Interviewer: What surface of the target does the binder cover?

Designer: A patch of helices and loops, mixing greasy and polar side chains, on an OmpR/PhoB-type domain-containing protein from an Oscillospiraceae bacterium. Every structure and effect on binding here comes from computation, not experiment.

Interviewer: The target sequence is: MRVGELLINLTSREVSAGGTRIKLAPREYDLLLFLARNPEQCFTREMLLDMVWGHQFEGGDRTVDTHIKSLREKIRPYNSYITTVWGYGYKFSVHSEN

The starting design, an 84-residue minibinder, is: MSEVDRSLVAISRLIREVIRDYEASSGRIQSLYLQLLFVLYVLKSELRKARHQSPRARERRLRSFRRLFREGQASYREIRRLAQ

Predicted starting complex, target first:
Amino acid sequence: MRVGELLINLTSREVSAGGTRIKLAPREYDLLLFLARNPEQCFTREMLLDMVWGHQFEGGDRTVDTHIKSLREKIRPYNSYITTVWGYGYKFSVHSEN
Amino acid sequence: MSEVDRSLVAISRLIREVIRDYEASSGRIQSLYLQLLFVLYVLKSELRKARHQSPRARERRLRSFRRLFREGQASYREIRRLAQ
């Protein structure tokens, strides 16, 4: 699966950014894949917790924020693909502002 | 348990059911479930606000919730019918 400069391998669960392989923790991969499959859709932290971690997960909203932060750092220079929507949550967009 | 609390439990249960069917679906049906989920999460967020409102404002919000929640349940049943 290719989205912009990211190559997301669904079988191996490996990700490349601009041709460089990057290693993601399991939930970082799941979060990236969920967002990338639903481009331009803004998800609240509650939706991401329920849909990526599951409704029985006992962690809070900071779990999402921590994973977004780590994910953004690992996919540099394409970190702008993961956009914060102020007061709402996060979305994936390869058409980020210049 | 207050009506607001019971209503939050009810919509949270519906959300879990819709997520389960979303995960088991694909294509257009999966998109319809996702659209429903966005609506349900907005409804849940609006209902939470009732906890901090006057009794009259809270009853108005509950009245709106009851109507919209029934519409959400009906929408869910329709998507399931289309998936058959």
């Amino acid at each position: 699966m290719r989205v912009g400069e990211l190559l997301i391998n669904l079988t191996s669960r490996e990700v490349s950014a601009g041709g460089t392989r990057i290693k993601l923790a399991p939930r970082e991969y799941d979060l990236l894949l969920f967002l990338a499959r639903n481009p331009e859709q803004c998800f609240t932290r509650e939706m991401l917790l329920d849909m990526v971690w599951g409704h029985q997960f006992e962690g809070g909203d900071r779990t999402v924020d921590t994973h977004i932060k780590s994910l953004r750092e690992k996919i540099r220079p394409y970190n702008s693909y993961i956009t914060t929507v102020w007061g709402y949550g996060y979305k994936f967009s390869v058409h980020s502002e210049n | 348990m207050s009506e607001v609390d019971r209503s939050l439990v009810a919509i949270s249960r519906l959300i879990r059911e819709v997520i389960r069917d979303y995960e088991a679906s694909s294509g257009r049906i999966q998109s319809l479930y996702l659209q429903l989920l966005f609506v349900l999460y907005v409804l849940k967020s609006e209902l939470r606000k009732a906890r901090h409102q006057s009794p009259r404002a809270r009853e108005r919000r509950l009245r709106s919730f009851r109507r919209l929640f029934r519409e959400g349940q009906a929408s869910y049943r329709e998507i399931r019918r289309l998936a058959q």

That is our initial reference, meaning the best design so far, and each trial builds on the current one. If the binder carried E23->R and K44->R, would it be predicted to beat the reference?

Designer: Probably not; it would fall short. On binder helix 1, E23 only grazes the target's M51, whereas arginine hydrogen-bonds to that residue's backbone. On helix 2, R44 keeps the lysine's salt bridge to target E46. These contacts don't explain the decline.

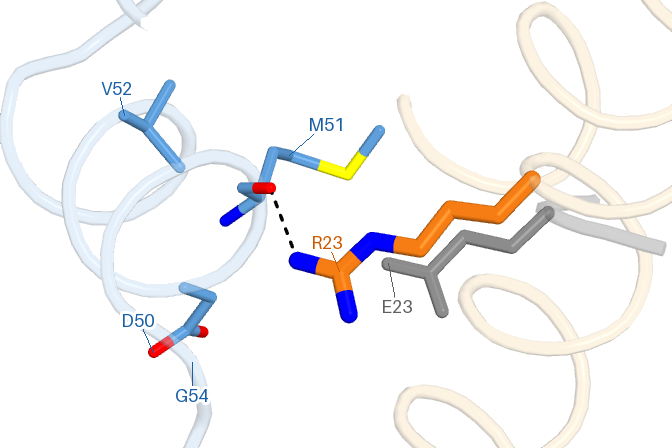
E23->R near target D50, M51 and V52, with the old side chain gray, the new one orange and target residues blue. Here and below, any dashes link polar atoms that lie close in one sampled model; the text goes by what most predictions agree on, which may be fewer bonds.

Interviewer: Would F38->Y with Y41->W, both on helix 2, be expected to bind more weakly or more strongly?

Designer: More weakly, most likely. Tyrosine at 38 still lies against target F43 and M47, but trades contact with Q41 for a hydrogen bond to the C42 backbone. Tryptophan at 41 keeps the hydrogen bond to target D50 while shifting from E46 toward M51. Either larger side chain might fit less well.

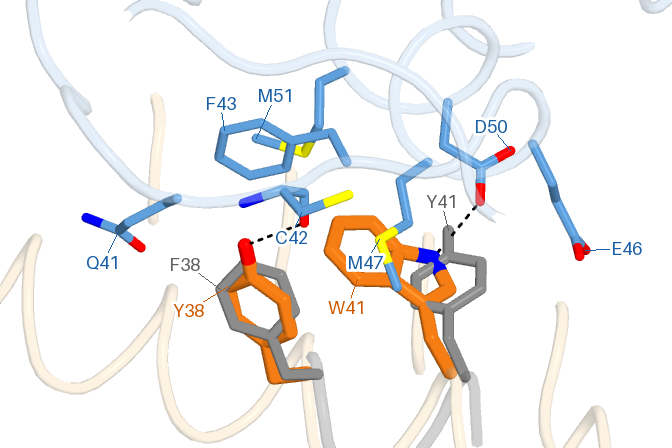
F38->Y and Y41->W among target Q41, C42, F43, E46, M47, D50 and M51.

Interviewer: How would R16->A with Y41->F change the modelled interaction?

Designer: It would weaken it greatly. Alanine on helix 1 still touches target H55, as arginine does. Phenylalanine stays against target E46 and M47, but without a hydroxyl it cannot hydrogen-bond to D50. That is a plausible cause, though the swaps come as a pair.

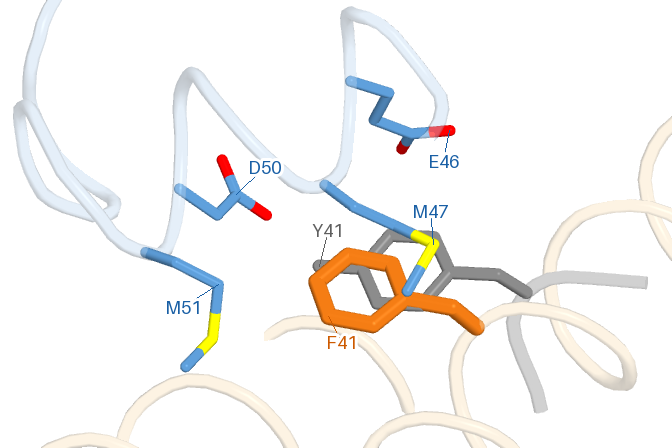
Y41->F beside target E46, M47, D50 and M51.

Interviewer: In deciding what to keep, should we expect S7->N with F69->Y to bind worse than the reference?

Designer: No, about the same. These positions, on helices 1 and 3, have no lasting contact with the target before or after. The starting design remains the reference.

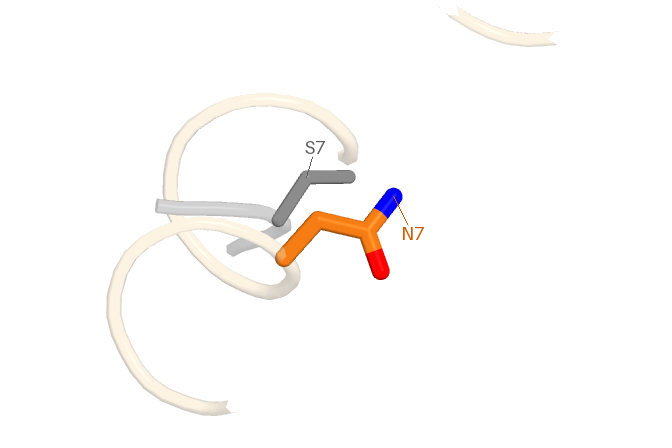
S7->N, with no target residue near enough to draw.

Interviewer: Would F38->H with P55->A disrupt predicted binding?

Designer: No, the pair enhances it, and both swaps enter the reference. Histidine keeps a flat ring against target F43 and M47, and hydrogen-bonds to Q41, which phenylalanine merely touches. The binder's L34 also reaches target M51. Binder position 55 stays off the interface, but replacing proline could steady helix 3, so neither swap gets sole credit.

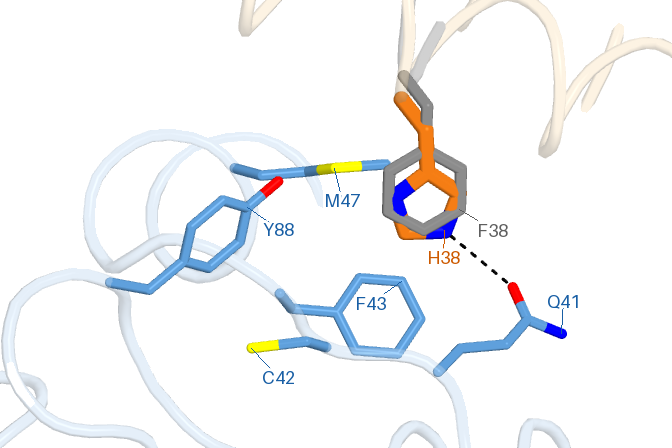
F38->H with target Q41, C42, F43, M47 and Y88.

Interviewer: Suppose I19->Y were built. Should it outdo this reference in predicted binding?

Designer: Probably not; it would do worse. On helix 1, isoleucine rests on target D50 and M51, while tyrosine touches M51 and H55. Binder K44 gains packing against target E46, but binder L34 loses target N38, F43 and M51. The big ring may push the binder out of position.

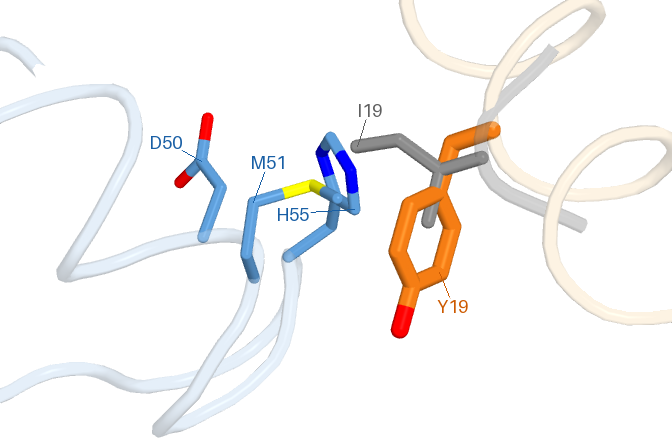
I19->Y near target D50, M51 and H55.

Interviewer: Is Y41->T expected to make binding weaker or stronger?

Designer: Far weaker, most likely. The binder's tyrosine lies across target E46, M47 and D50 and hydrogen-bonds to D50. With threonine, the prediction finds no reliable placement for the binder. Threonine has a hydroxyl too, but presumably lacks the reach and broad face.

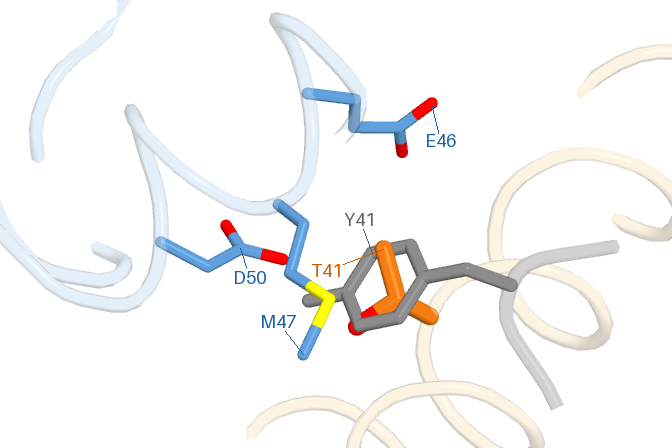
Y41->T beside target E46, M47 and D50.

Interviewer: What would R16->N with Y41->D do to the computed interaction?

Designer: Weaken it severely. The binding arrangement becomes too uncertain to read new contacts from. The swaps remove the arginine that touches target H55 and the tyrosine that bonds to D50. Aspartate near the acidic E46 and D50 could be repelled, though its effect isn't isolated.

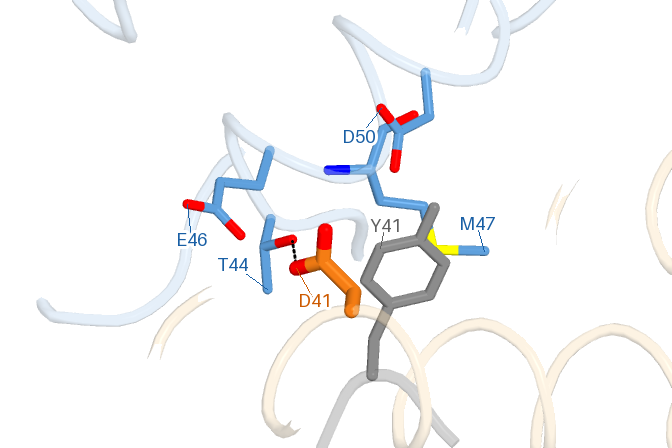
Y41->D near target T44, E46, M47 and D50.

Interviewer: Should Y22->R with L34->F bind worse than the reference, according to the prediction?

Designer: Yes, much worse. On helix 1, Y22 rests on target M51, whereas arginine only brushes N38. On helix 2, leucine touches target N38, F43 and M51, while phenylalanine touches Q41 and F43. Binder H38 also loses its hydrogen bond to target Q41 and its contact with F43, perhaps crowded out by the new ring.

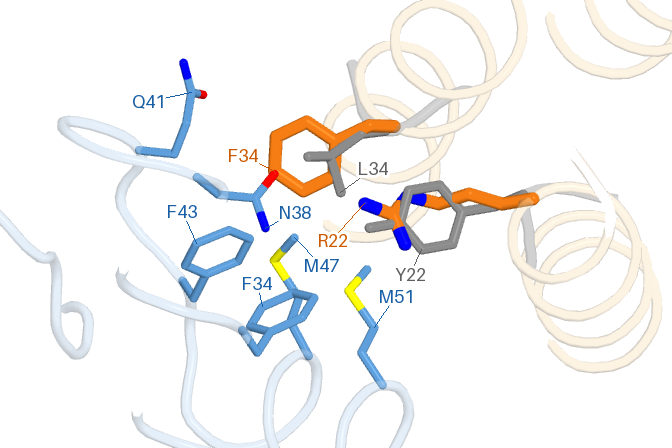
L34->F and Y22->R among target F34, N38, Q41, F43, M47 and M51.

Interviewer: Is E23->H predicted to disrupt binding?

Designer: No, it improves binding and joins the reference. Glutamate has no persistent target contact, while histidine hydrogen-bonds to the backbone of target M51. That seems to outweigh binder L34 slipping off M51. Arginine makes such a bond too, in a variant that falls short alongside K44->R, so the bond alone guarantees nothing.

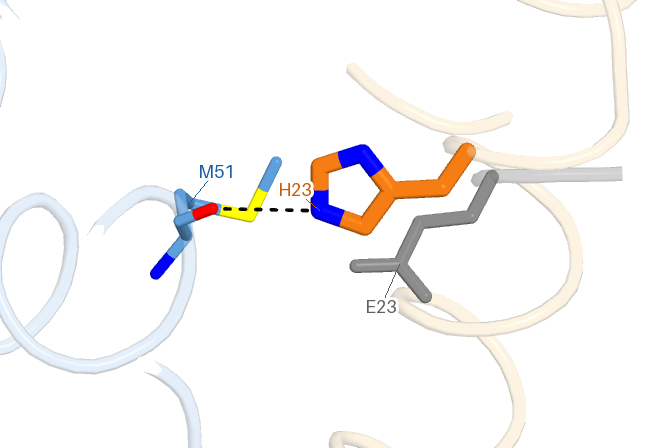
E23->H next to target M51.

Interviewer: If R61->Y were made, would we expect it to beat the reference?

Designer: Probably not; they'd be even. Neither side chain at this helix 3 position engages the target consistently, and R61 stays.

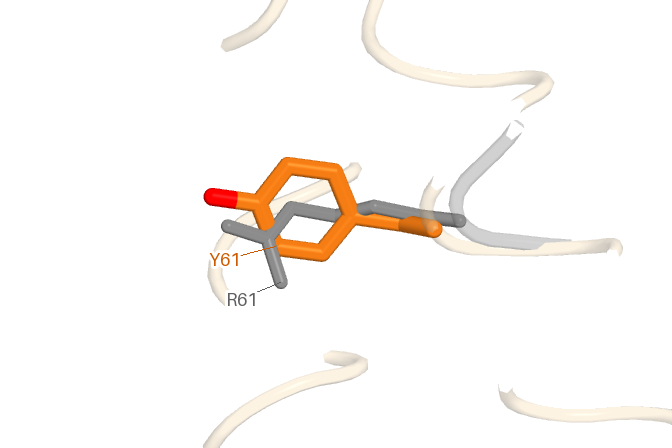
R61->Y, with no target residue within drawing range.

Interviewer: Would Y22->V give weaker or stronger predicted binding?

Designer: Much weaker, most likely. Tyrosine covers target F34 and M51, but valine reaches only M51. Binder L37 picks up target M47, yet binder L34 leaves target N38, binder H38 loses its bond to target Q41, and binder Y41 stops packing against target D50. The ring may help seat the whole interface.

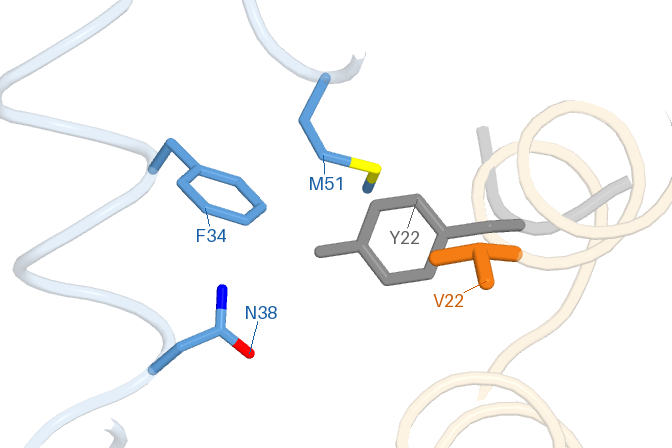
Y22->V near target F34, N38 and M51.

Interviewer: How would I15->Q with Y22->R alter binding in the model?

Designer: They would weaken it sharply. On helix 1, I15 makes no regular target contact, and glutamine just skims target H55. Arginine at 22 keeps target M51 but loses F34, and binder H23 loses its backbone hydrogen bond. This trial can't divide the blame between the swaps.

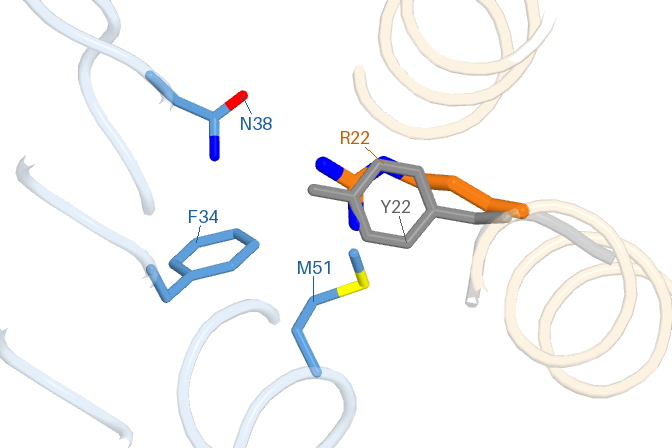
Y22->R beside target F34, N38 and M51.

Interviewer: For choosing what to keep, is I19->V expected to bind worse than the reference?

Designer: Yes, worse. Valine, one carbon smaller, still touches target M51 but no longer D50. Since tyrosine also falls short here, the space seems to suit isoleucine's size.

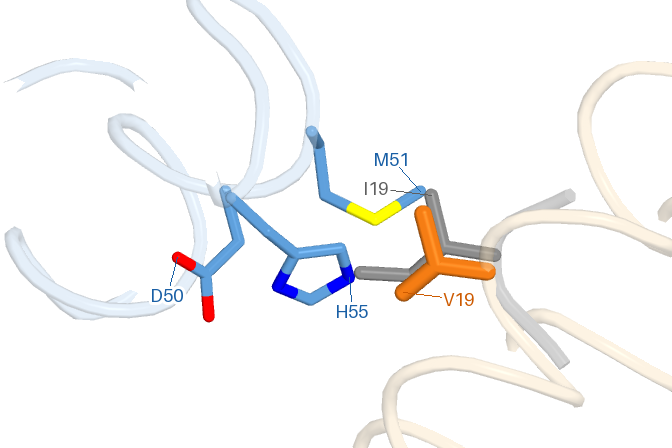
I19->V with target D50, M51 and H55.

Interviewer: Would L34->Q with Y41->F disturb computed binding?

Designer: Yes, badly, leaving no dependable model of the complex. Polar glutamine replaces the leucine lying against target N38 and F43, and phenylalanine removes the hydroxyl that bonds to D50. Both changes could contribute.

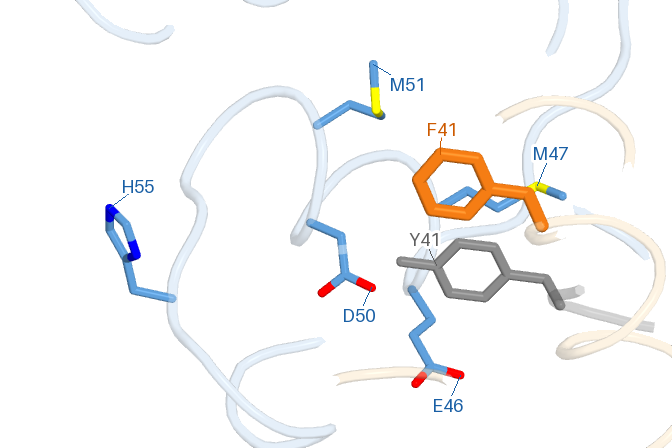
Y41->F near target E46, M47, D50, M51 and H55.

Interviewer: Were Y41->S built, would it be predicted to surpass the reference?

Designer: Probably not; it would fall far short. Serine touches only target M47, giving up tyrosine's contact with E46 and its packing and hydrogen bond with D50. As with threonine, a hydroxyl on a short side chain appears to be no substitute.

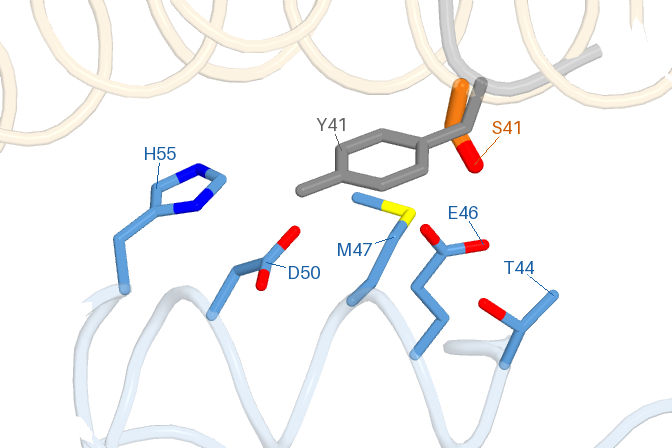
Y41->S with target T44, E46, M47, D50 and H55.

Interviewer: Should Y22->F bind more weakly or more strongly in the prediction?

Designer: Probably neither; they're roughly equal. Phenylalanine covers target F34 and M51 just as tyrosine does, and binder L34 regains M51. The ring seems to matter here rather than the hydroxyl. The reference keeps Y22.

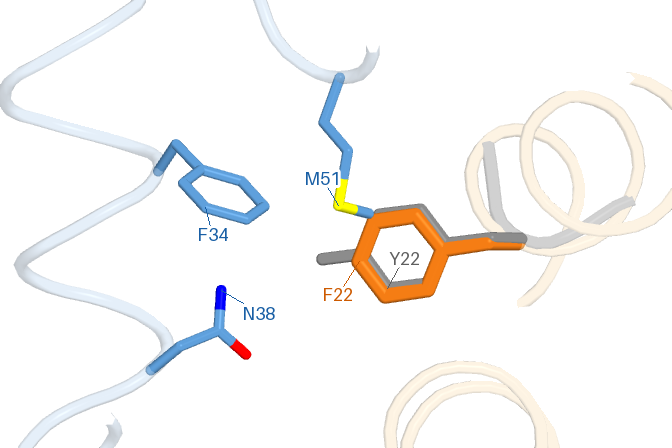
Y22->F beside target F34, N38 and M51.

Interviewer: How would I19->Y with L37->W change the predicted interaction?

Designer: They would weaken it drastically, and the binder's position becomes uncertain. In the reference, I19 and L37 meet target M51 from helices 1 and 2. Putting bulky rings at both may overfill that space, and I19->Y is already unfavorable alone.

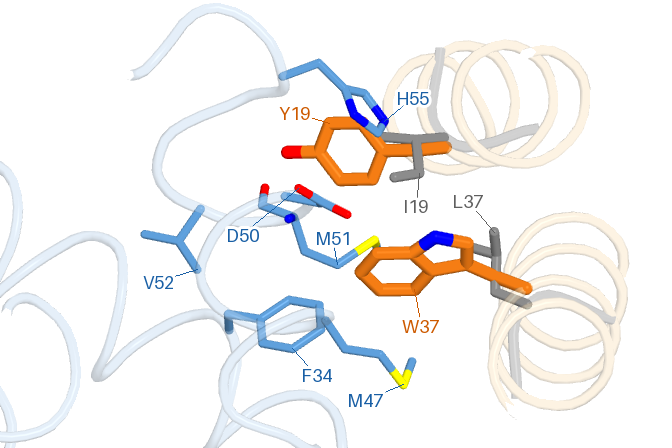
I19->Y and L37->W laid onto the earlier design's pose, near target F34, M47, D50, M51, V52 and H55.

Interviewer: Should we expect Y22->R by itself to bind worse than the reference?

Designer: Yes, worse. Arginine keeps contact with target M51 and hydrogen-bonds to N38, but gives up F34, and binder H23 loses its bond to the M51 backbone. The new polar contact apparently cannot make up for the ring. The decline is smaller than with I15->Q added, suggesting that swap has its own cost.

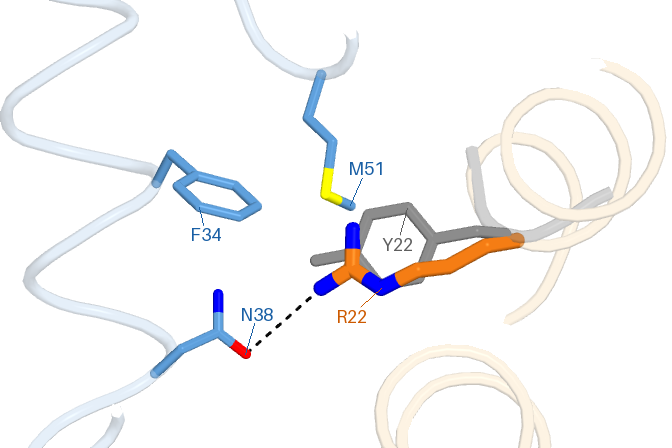
Y22->R with target F34, N38 and M51.

Interviewer: Which design comes out best overall?

Designer: The one carrying E23->H, F38->H and P55->A. It is predicted to bind better than the start, with a confidently modelled interface.

Its sequence is: MSEVDRSLVAISRLIREVIRDYHASSGRIQSLYLQLLHVLYVLKSELRKARHQSARARERRLRSFRRLFREGQASYREIRRLAQ

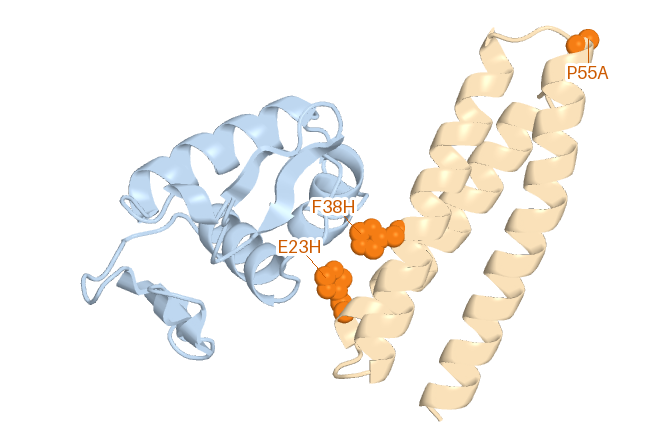
The whole final complex, with the target pale blue, the binder pale orange and the side chains that differ from the start as orange spheres.

Interviewer: So what does this target want from a binder?

Designer: The predictions favor close nonpolar packing around the target's M47, M51, F34 and F43, edged with hydrogen bonds. At binder position 41 they favor tyrosine, which spans target E46 and M47 and bonds to D50. Position 22 suits an aromatic ring, tyrosine or phenylalanine, against target F34 and M51, and position 19 suits isoleucine. Leucines at 34 and 37 complete the packing, though neither is swapped alone.

At the edges, the predictions favor histidine at binder position 23, bonding to the target's M51 backbone. Histidine at 38, bonding to target Q41, also looks useful, with the caveat that it arrives with P55->A. Binder R16 rests on target H55, and binder K44 and R48 form salt bridges with target E46.

They argue against short or acidic side chains at binder position 41, losing the ring at 22, and going either smaller or much bulkier at 19. The swaps tried at 7, 61 and 69, away from the interface, bring no predicted gain.